Substitutions at the interface of a nanobody designed against a tRNA-binding domain

The target is the tRNA-binding domain of the phenylalanine–tRNA ligase beta subunit from Thermotoga maritima: FNVSGEIITARVIERFDHPASEKLIVCKVDTGKRIYTVITADKTVNEGDYVILALEGATLNNGLKIEPREFKGVISEGMLCSLEELGLEEKSDRVYRFPDPVELGVNVV

The starting binder is a nanobody (VHH) of 115 residues: QLQLVESGGGLVQAGGSMRLSCAASRNVFYYEVGWHRQAPGKQRELVAKILEHVTTYADSVKGRFTISRDNTKNTVYLQMNSLKVEDTAVYYCAAEDVNTDDLYWGQGTQVTVSS

Here is the predicted structure of the unmutated complex.
Amino acid sequence: FNVSGEIITARVIERFDHPASEKLIVCKVDTGKRIYTVITADKTVNEGDYVILALEGATLNNGLKIEPREFKGVISEGMLCSLEELGLEEKSDRVYRFPDPVELGVNVV
Amino acid sequence: QLQLVESGGGLVQAGGSMRLSCAASRNVFYYEVGWHRQAPGKQRELVAKILEHVTTYADSVKGRFTISRDNTKNTVYLQMNSLKVEDTAVYYCAAEDVNTDDLYWGQGTQVTVSS
């Protein structure tokens, strides 16, 4: 599968438990132009993390096409990527975090 | 309607390895997919589950079993190493939609570990 679409650098600015699911957290994710609500099962994601955000219309290496999705009453507007979804790693066990701050809103593909 | 089909079971000697496959009729990335097992005379128990990249294992299989997925094939795997007679059971794949809580089960595959 080809990785394509708007897949950009972003920063988690808020992180809290999903109000209706013990399996999920809700993140507010800043791209420098807009703040998105993004849900993930990866509870290791924290405020201040620099992440890779795939937005509506992106296609990932696992064949997933990103679209807004509802999870127990909260709409997720994108996906926080691991390196596996980008084809940069065979297997990932968590959302990728940049080791140092990066410019926001930069396409990584 | 999500359909799940397990395969890969059979007879294996203690200490051996086996890989189970759970083929789904569509992408299950946003499902919590798990392997459960039921030994004769026992209740069905969780073995391992995966949601996105998050994995969970029963204590009895940690370090020996690995759950993984290949979303290009809509398939979830259970790699079982260092098998013990106690691992003998029917293994079932289950998938739970995280939004609706709808739960789907496969028909099961027999794993028999001989001493």

Residues are numbered sequentially along each chain, without an antibody numbering scheme. The site on the target combines nonpolar side chains (Leu24, Ile39, Ala41, Leu64, Phe71, Met79 and Val95) with basic ones (including Lys23, Arg69 and Lys72) and acidic ones (including Asp42, Glu70, Glu85 and Asp93). In the starting complex, the binder's CDR1 reaches target Leu64, Phe71 and Met79, CDR2 lies against target Ala41 and Glu85, and CDR3 follows the target from Glu70 to Lys72. Both CDR1 and CDR3 also meet target Lys23.

All structures and binding outcomes here are computed, and none has been measured. Each design is made from the best design so far and compared with it.

The first design, N27Y/L51G, is predicted to be strongly affinity-reducing. Binder Asn27 has no steady contact with the target, whereas Leu51 rests against target Lys23 and Ala41. The variant cannot be placed on the target with confidence. Glycine removes a nonpolar side chain and may loosen CDR2, but the new tyrosine could also contribute.

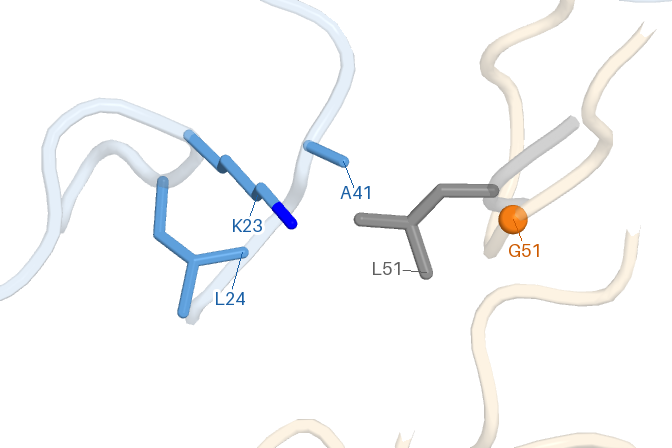
L51G beside target Lys23, Leu24 and Ala41, with the old side chain in gray, the new residue in orange and the target's residues in blue. Dashes in these pictures mark polar contacts in a single prediction; the text counts only contacts that most of the models share.

All told, the E32D/H53Y variant is expected to bind the target more weakly. The shorter Asp32 keeps the salt bridge to target Lys23. His53 lies against target Ser82 and Asp93 and hydrogen-bonds to Glu85, while Tyr53 bonds instead to the backbone of target Leu80 and contacts Ser82, Glu85, Arg94 and Val95. The wider contact brings no net benefit, perhaps because the bond to Glu85 is lost or because aspartate reaches the lysine less comfortably.

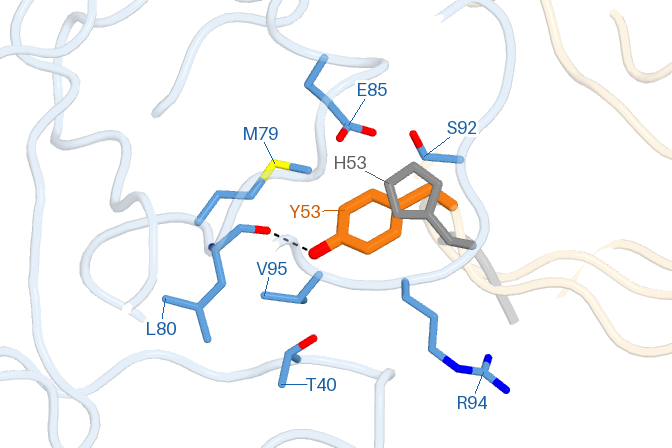
H53Y with nearby target residues, including Leu80, Glu85, Arg94 and Val95.

Under Y30G/H53R, the predicted affinity moves downward. Tyr30 covers target Leu64, Arg69 and Phe71, but glycine only grazes Arg69. Arg53 forms a salt bridge with target Glu85 and stays against Asp93, while binder Glu52 loses its hydrogen bond to target Thr40. The new charge pair apparently cannot make up for the lost packing and hydrogen bond.

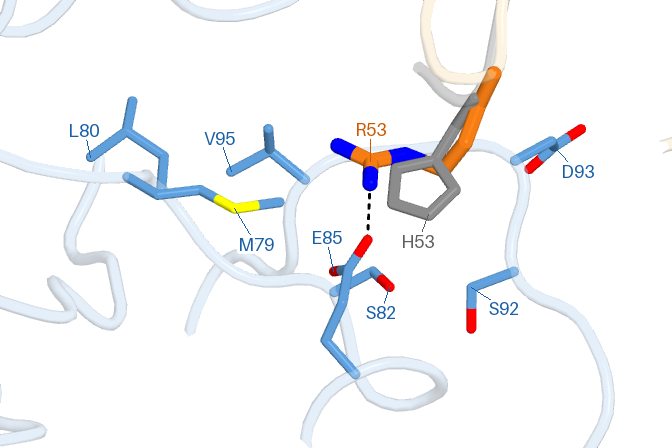
H53R among target residues that include Ser82, Glu85 and Asp93.

With N99D, binding to the target rises, per the model. Asn99 touches target Phe71 and hydrogen-bonds to the backbone of Glu70 and Lys72. Asp99 keeps these contacts except the bond to Glu70, and binder His53 gains a contact with target Ser92. The contacts alone do not clearly explain the gain, although a carboxylate plausibly suits a spot near target Arg69 and Lys72. N99D is carried forward as the best design so far.

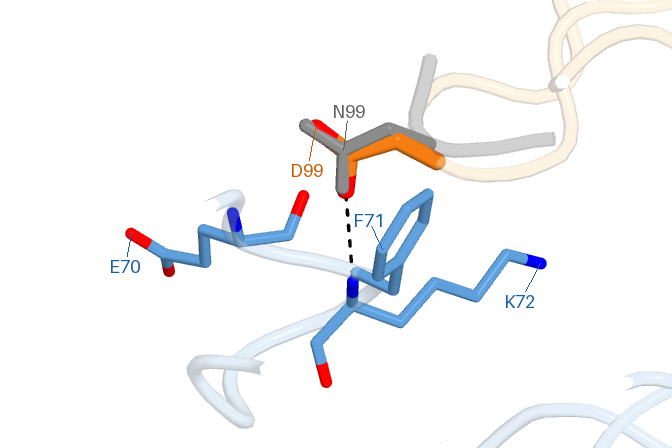
N99D alongside target Glu70, Phe71 and Lys72.

E32D/D99V strongly disfavors binding in the prediction. Asp32 again preserves the salt bridge to target Lys23. Val99 still touches target Phe71, but its side chain cannot hydrogen-bond, and the link to the Lys72 backbone disappears. Contacts gained by binder Val54 with target Asp42, and by binder Thr72 with target Phe1, do not compensate. The missing bond is a likely cost, though E32D may add to it.

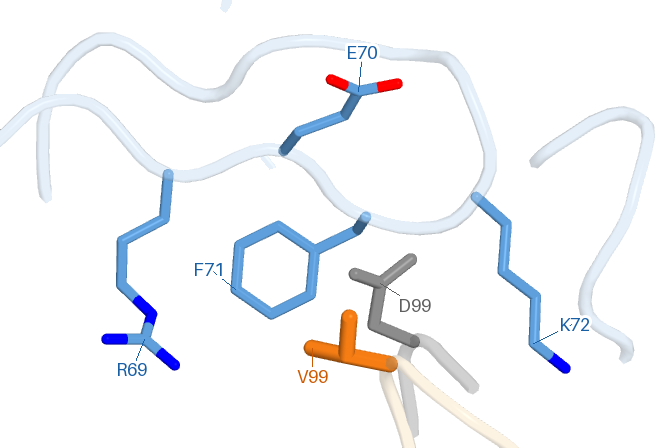
D99V and the target segment from Arg69 to Lys72.

Y30W/D101W is computed to be strongly affinity-reducing. Trp30 retains the contacts with target Arg69 and Phe71 but gives up Leu64, and Trp101 merely leans on target Lys72, where aspartate makes a salt bridge. The backbone of binder Asp99 gains a hydrogen bond to that lysine. In CDR2, Glu52 loses its packing against target Ala41, and His53 loses both its packing and its hydrogen bond at target Ser92. The broken charge pair is one plausible cause among several.

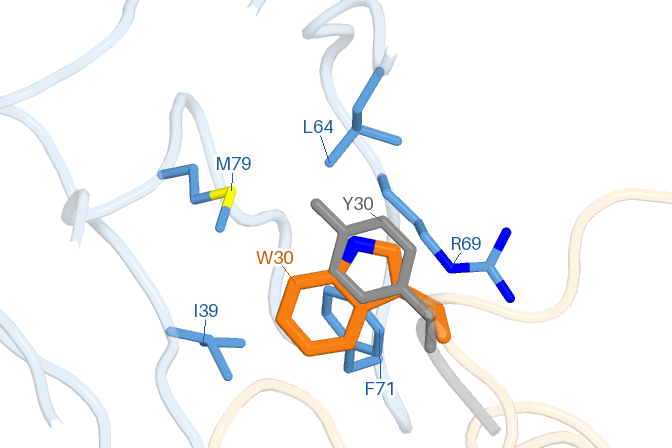
Y30W with target Ile39, Leu64, Arg69, Phe71 and Met79.

The F29L variant is predicted to bind the target more weakly. Phe29 spans target Leu64 and Met79, whereas leucine reaches only Leu64. Binder Tyr30 also slips off Leu64, while His53 picks up target Arg94. Since this is a single substitution, it suggests that being nonpolar is not enough here, and that the patch benefits from the reach and flat face of the phenyl ring.

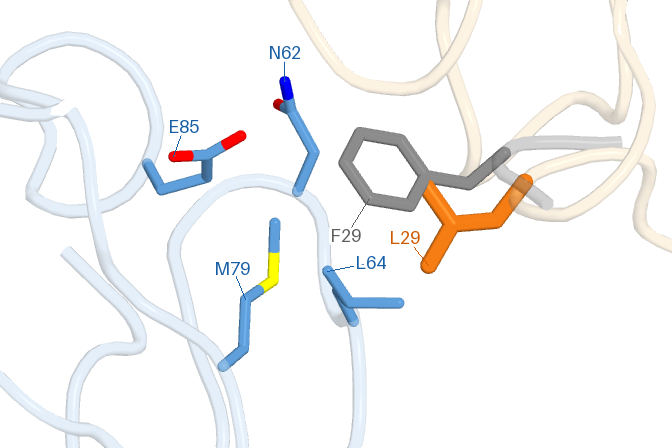
F29L near target Asn62, Leu64, Met79 and Glu85.

Under E96Q/D99E, the modelled affinity moves sharply downward. Gln96 turns a salt bridge with target Lys23 into a hydrogen bond. Glu99, one carbon longer than aspartate, stays on target Phe71 and forms a salt bridge with Arg69, but no longer bonds to the Lys72 backbone. The new charge pair does not appear to replace what is given up, and the two substitutions cannot be weighed separately.

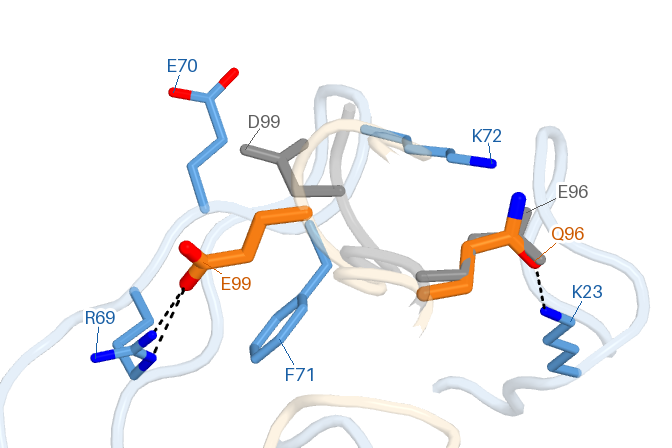
E96Q/D99E with target Lys23 and Arg69 through Lys72.

With Y30W/D99Q, predicted binding holds roughly steady. Trp30 again contacts target Arg69 and Phe71 without Leu64. Gln99 stays against target Phe71 and exchanges the bond to the Lys72 backbone for hydrogen bonds to Arg69 and the backbone of Glu70. Unless the two substitutions offset each other, both are tolerated, which points toward D101W as the main liability in Y30W/D101W. The N99D variant remains the best design so far.

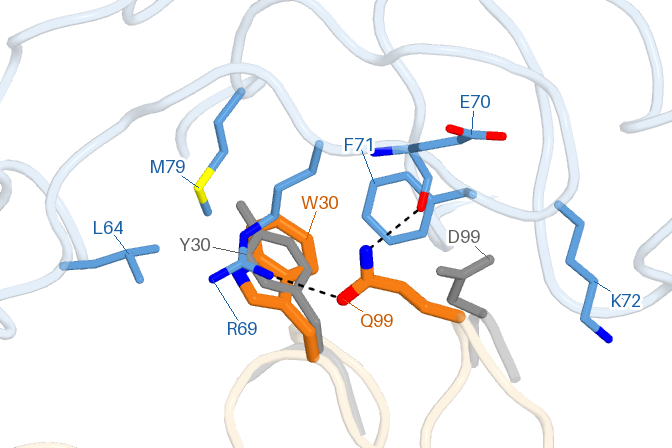
Y30W/D99Q with target residues including Leu64, Arg69, Glu70 and Phe71.

V54H, within CDR2, is expected to disfavor binding. Valine sits against target Ala41, while histidine finds no lasting contact. A compact nonpolar side chain seems to fit the alanine's methyl group better than a larger, polar ring does.

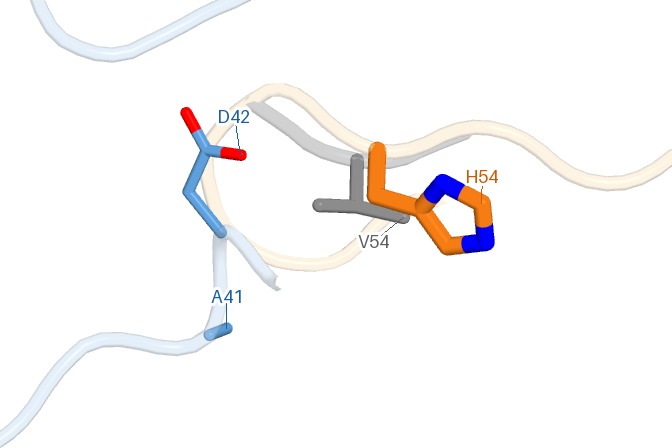
V54H next to target Ala41 and Asp42.

The prediction marks V54M/D101A as strongly affinity-reducing. Met54 keeps the contact with target Ala41 and adds Asp42, but Ala101 loses the salt bridge and scarcely reaches target Lys72. Binder His53 also lets go of target Ser92. As with D101W, a large drop accompanies the removal of this acid, which supports a role for the salt bridge, although neither design isolates it.

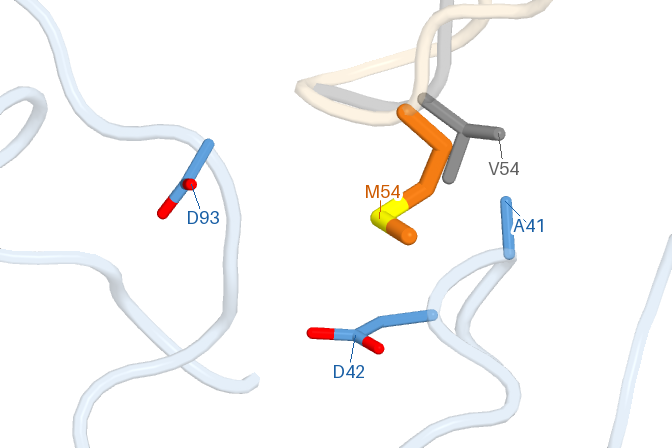
V54M with target Ala41, Asp42 and Asp93.

All told, the D99I variant binds the target far more weakly in the model. Isoleucine lies against target Arg69 and Phe71 but has neither the charge of aspartate nor its hydrogen bond to the Lys72 backbone. This single substitution agrees with the design containing D99V: nonpolar contact at position 99 appears to be a poor exchange for a polar link to the target's main chain.

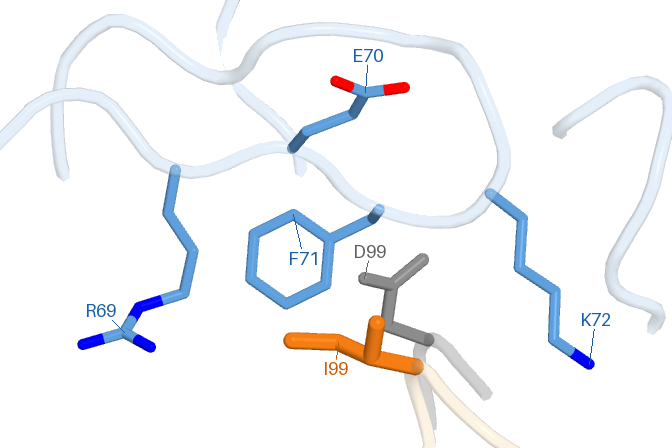
D99I beside target Arg69, Glu70, Phe71 and Lys72.

Under F29Y/D101K, the computed affinity falls steeply. No reliable bound arrangement emerges, so only the old contacts can guide interpretation. Tyrosine would add a hydroxyl where Phe29 meets the nonpolar target residues Leu64 and Met79, and lysine would put a positive charge where Asp101 pairs with target Lys72. Either could disrupt the complex.

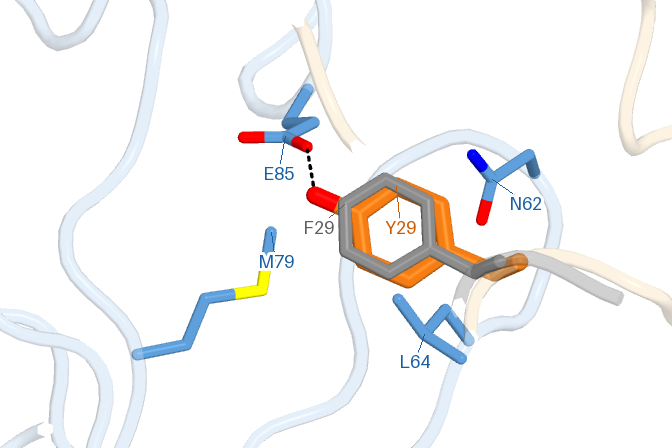
F29Y with target Asn62, Leu64, Met79 and Glu85.

With L51F, binding to the target drops, per the model. Leucine contacts target Lys23 and Ala41, whereas phenylalanine keeps Ala41 and shifts from Lys23 to Leu24. Nearby, binder His53 gains target Arg94 but loses its packing and hydrogen bond at Ser92. The bulkier ring may change how CDR2 sits on the surface.

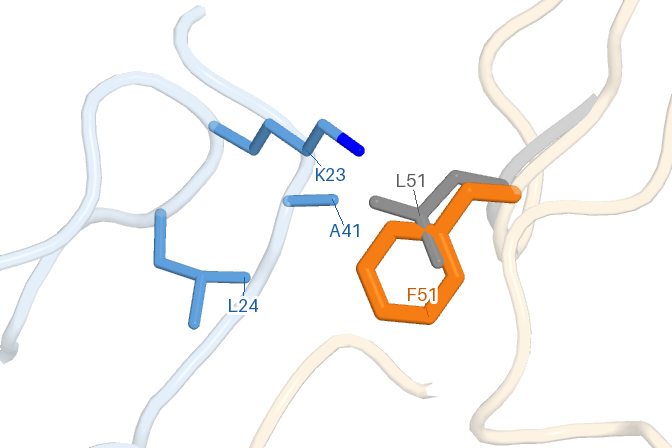
L51F beside target Lys23, Leu24 and Ala41.

F29G/L51G is predicted to disfavor binding severely. It removes the side chains that cover target Leu64 and Met79 from CDR1 and target Lys23 and Ala41 from CDR2, and the binder's position becomes uncertain. Lost nonpolar packing and greater loop flexibility are both reasonable explanations.

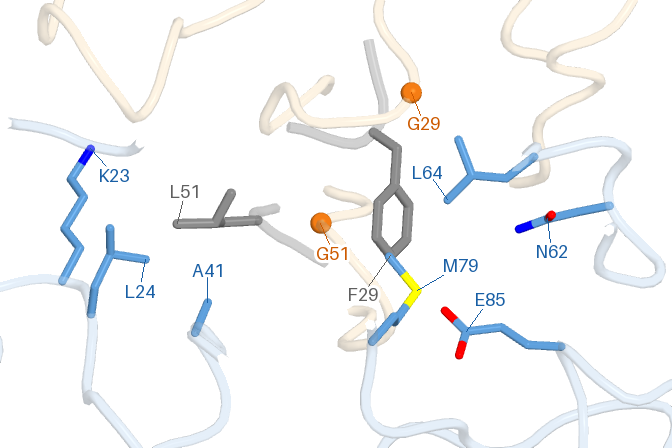
F29G/L51G with target residues including Lys23, Ala41, Leu64 and Met79.

E52Y/V98E is computed to be affinity-enhancing. Glu52 hydrogen-bonds to target Thr40 and the backbone of Ala41. Tyr52 gives up those bonds but stays against both residues and extends to target Ile39 and Phe71. Glu98 retains the valine's contact with target Phe71 and adds packing and a salt bridge at Lys23, joining binder Glu32 and Glu96 around that lysine. Binder Val54 gains target Asp42, while His53 loses its contacts with target Ser92. Broader aromatic packing, the added charge pair or both could account for the gain. Both substitutions join N99D in the best design so far.

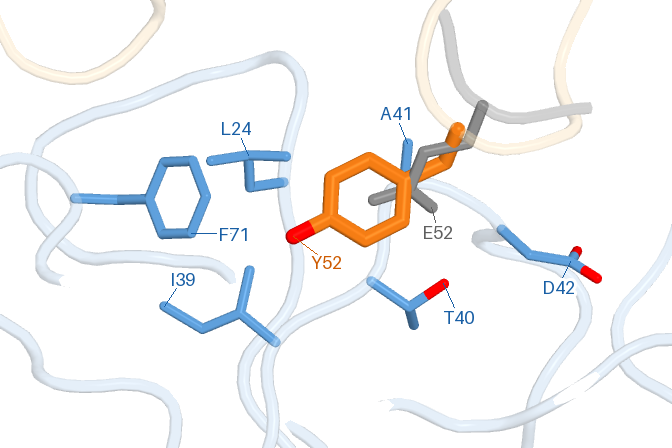
E52Y among target residues that include Ile39, Thr40, Ala41 and Phe71.

The N27W/D99Y variant is expected to bind the target far more weakly. Beforehand, Asn27 only brushes target Leu64, while Asp99 touches target Phe71 and bonds to the Lys72 backbone. The variant yields no trustworthy complex. Losing the small polar side chain at position 99 would fit the earlier results, but an effect of the bulky tryptophan cannot be excluded.

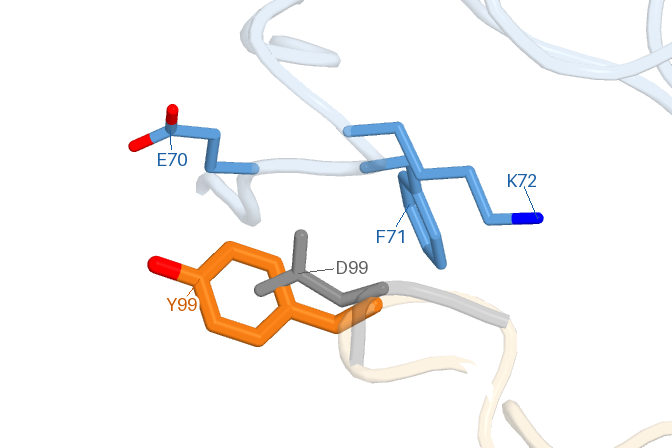
D99Y alongside target Glu70, Phe71 and Lys72.

Under Y30F/H53W, the predicted affinity moves upward. In the best design so far, Tyr30 contacts target Arg69 and Phe71; Phe30, lacking the hydroxyl, also reaches Leu64. Trp53 preserves the histidine's contacts with target Ser82, Asp93 and Arg94 and its hydrogen bond to Glu85. It adds packing against target Asp42, Met79, Cys81, Glu85 and Val95, and a hydrogen bond to Ser82. An indole offers a broad surface together with a hydrogen-bond donor, which may suit this partly polar pocket. Tyrosine at this position also spreads its contacts, but without bonding to Glu85.

Elsewhere, binder Tyr52 trades packing against target Ile39 for a hydrogen bond to its backbone, binder Val54 leaves target Asp42, and binder Asp99 comes close to the like-charged target Glu70. Although most new contacts belong to Trp53, neither substitution is tested alone. Both are carried forward.

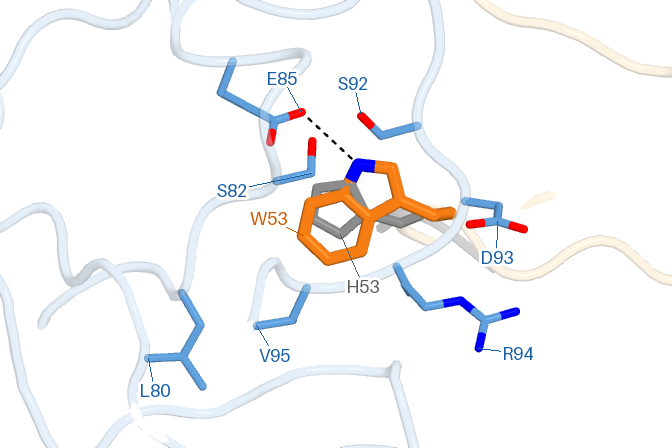
H53W with target residues including Ser82, Glu85, Asp93, Arg94 and Val95.

With F29P/W53S, modelled binding drops. Pro29 keeps target Leu64 but loses Met79, as leucine does at this position. The small Ser53 makes only glancing contact with the pocket that tryptophan fills and lacks its hydrogen bonds to target Ser82 and Glu85. Binder Tyr52 exchanges its hydrogen bond for packing against target Leu24, Ile39 and Phe71, and binder framework residues Asn71 and Thr72 leave target Asn62. The loss of both aromatic rings probably outweighs what Tyr52 gains.

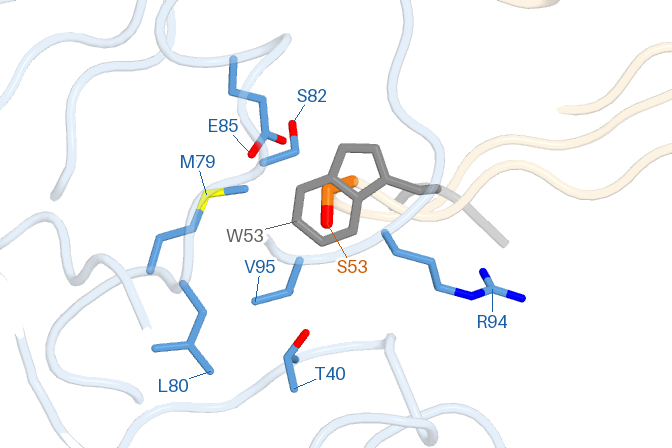
W53S among target residues that include Met79, Ser82, Glu85, Arg94 and Val95.

The best design overall carries Y30F/E52Y/H53W/V98E/N99D. It is predicted to bind far better than the starting nanobody, and its interface is modelled with confidence. Its sequence is: QLQLVESGGGLVQAGGSMRLSCAASRNVFFYEVGWHRQAPGKQRELVAKILYWVTTYADSVKGRFTISRDNTKNTVYLQMNSLKVEDTAVYYCAAEDEDTDDLYWGQGTQVTVSS

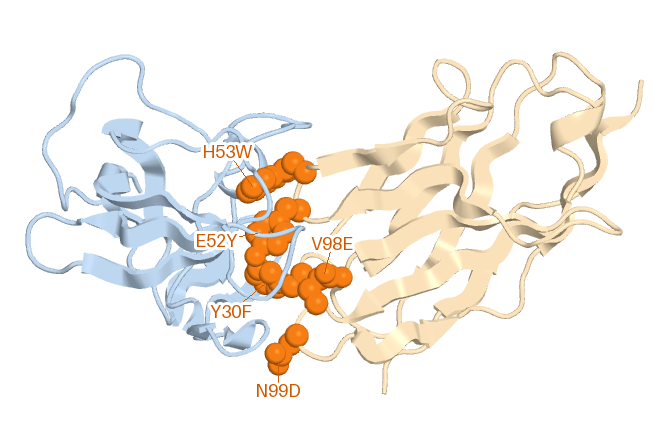
The whole final complex, with the target in pale blue, the binder in pale orange and the side chains that differ from the start as orange spheres.

Against this target, the predictions favor a binder that combines aromatic packing from CDR1 and CDR2 with acidic side chains facing the target's lysines. Phenylalanines at binder positions 29 and 30 cover the patch formed by target Leu64, Arg69, Phe71 and Met79. Tyr52 lies along the target from Ile39 to Ala41, and Trp53 fills the pocket around target Ser82 and Glu85 while hydrogen-bonding to both. Beside these rings, the moderate aliphatic side chains of Leu51 and Val54 are preferred against target Ala41. Binder Glu32, Glu96 and Glu98 surround target Lys23, and binder Asp101 pairs with target Lys72. Position 99 favors a polar side chain that bonds to the target backbone between Glu70 and Lys72, with aspartate preferred over asparagine and glutamine apparently tolerated.

Single substitutions support the preferences at binder positions 29, 51, 54 and 99, while the others are inferred from pairs. The predictions argue against shrinking the aromatic side chains, placing glycine at packing positions, introducing rings at 51 or 54, making position 99 nonpolar, and removing or reversing the negative charges that face target Lys23 and Lys72.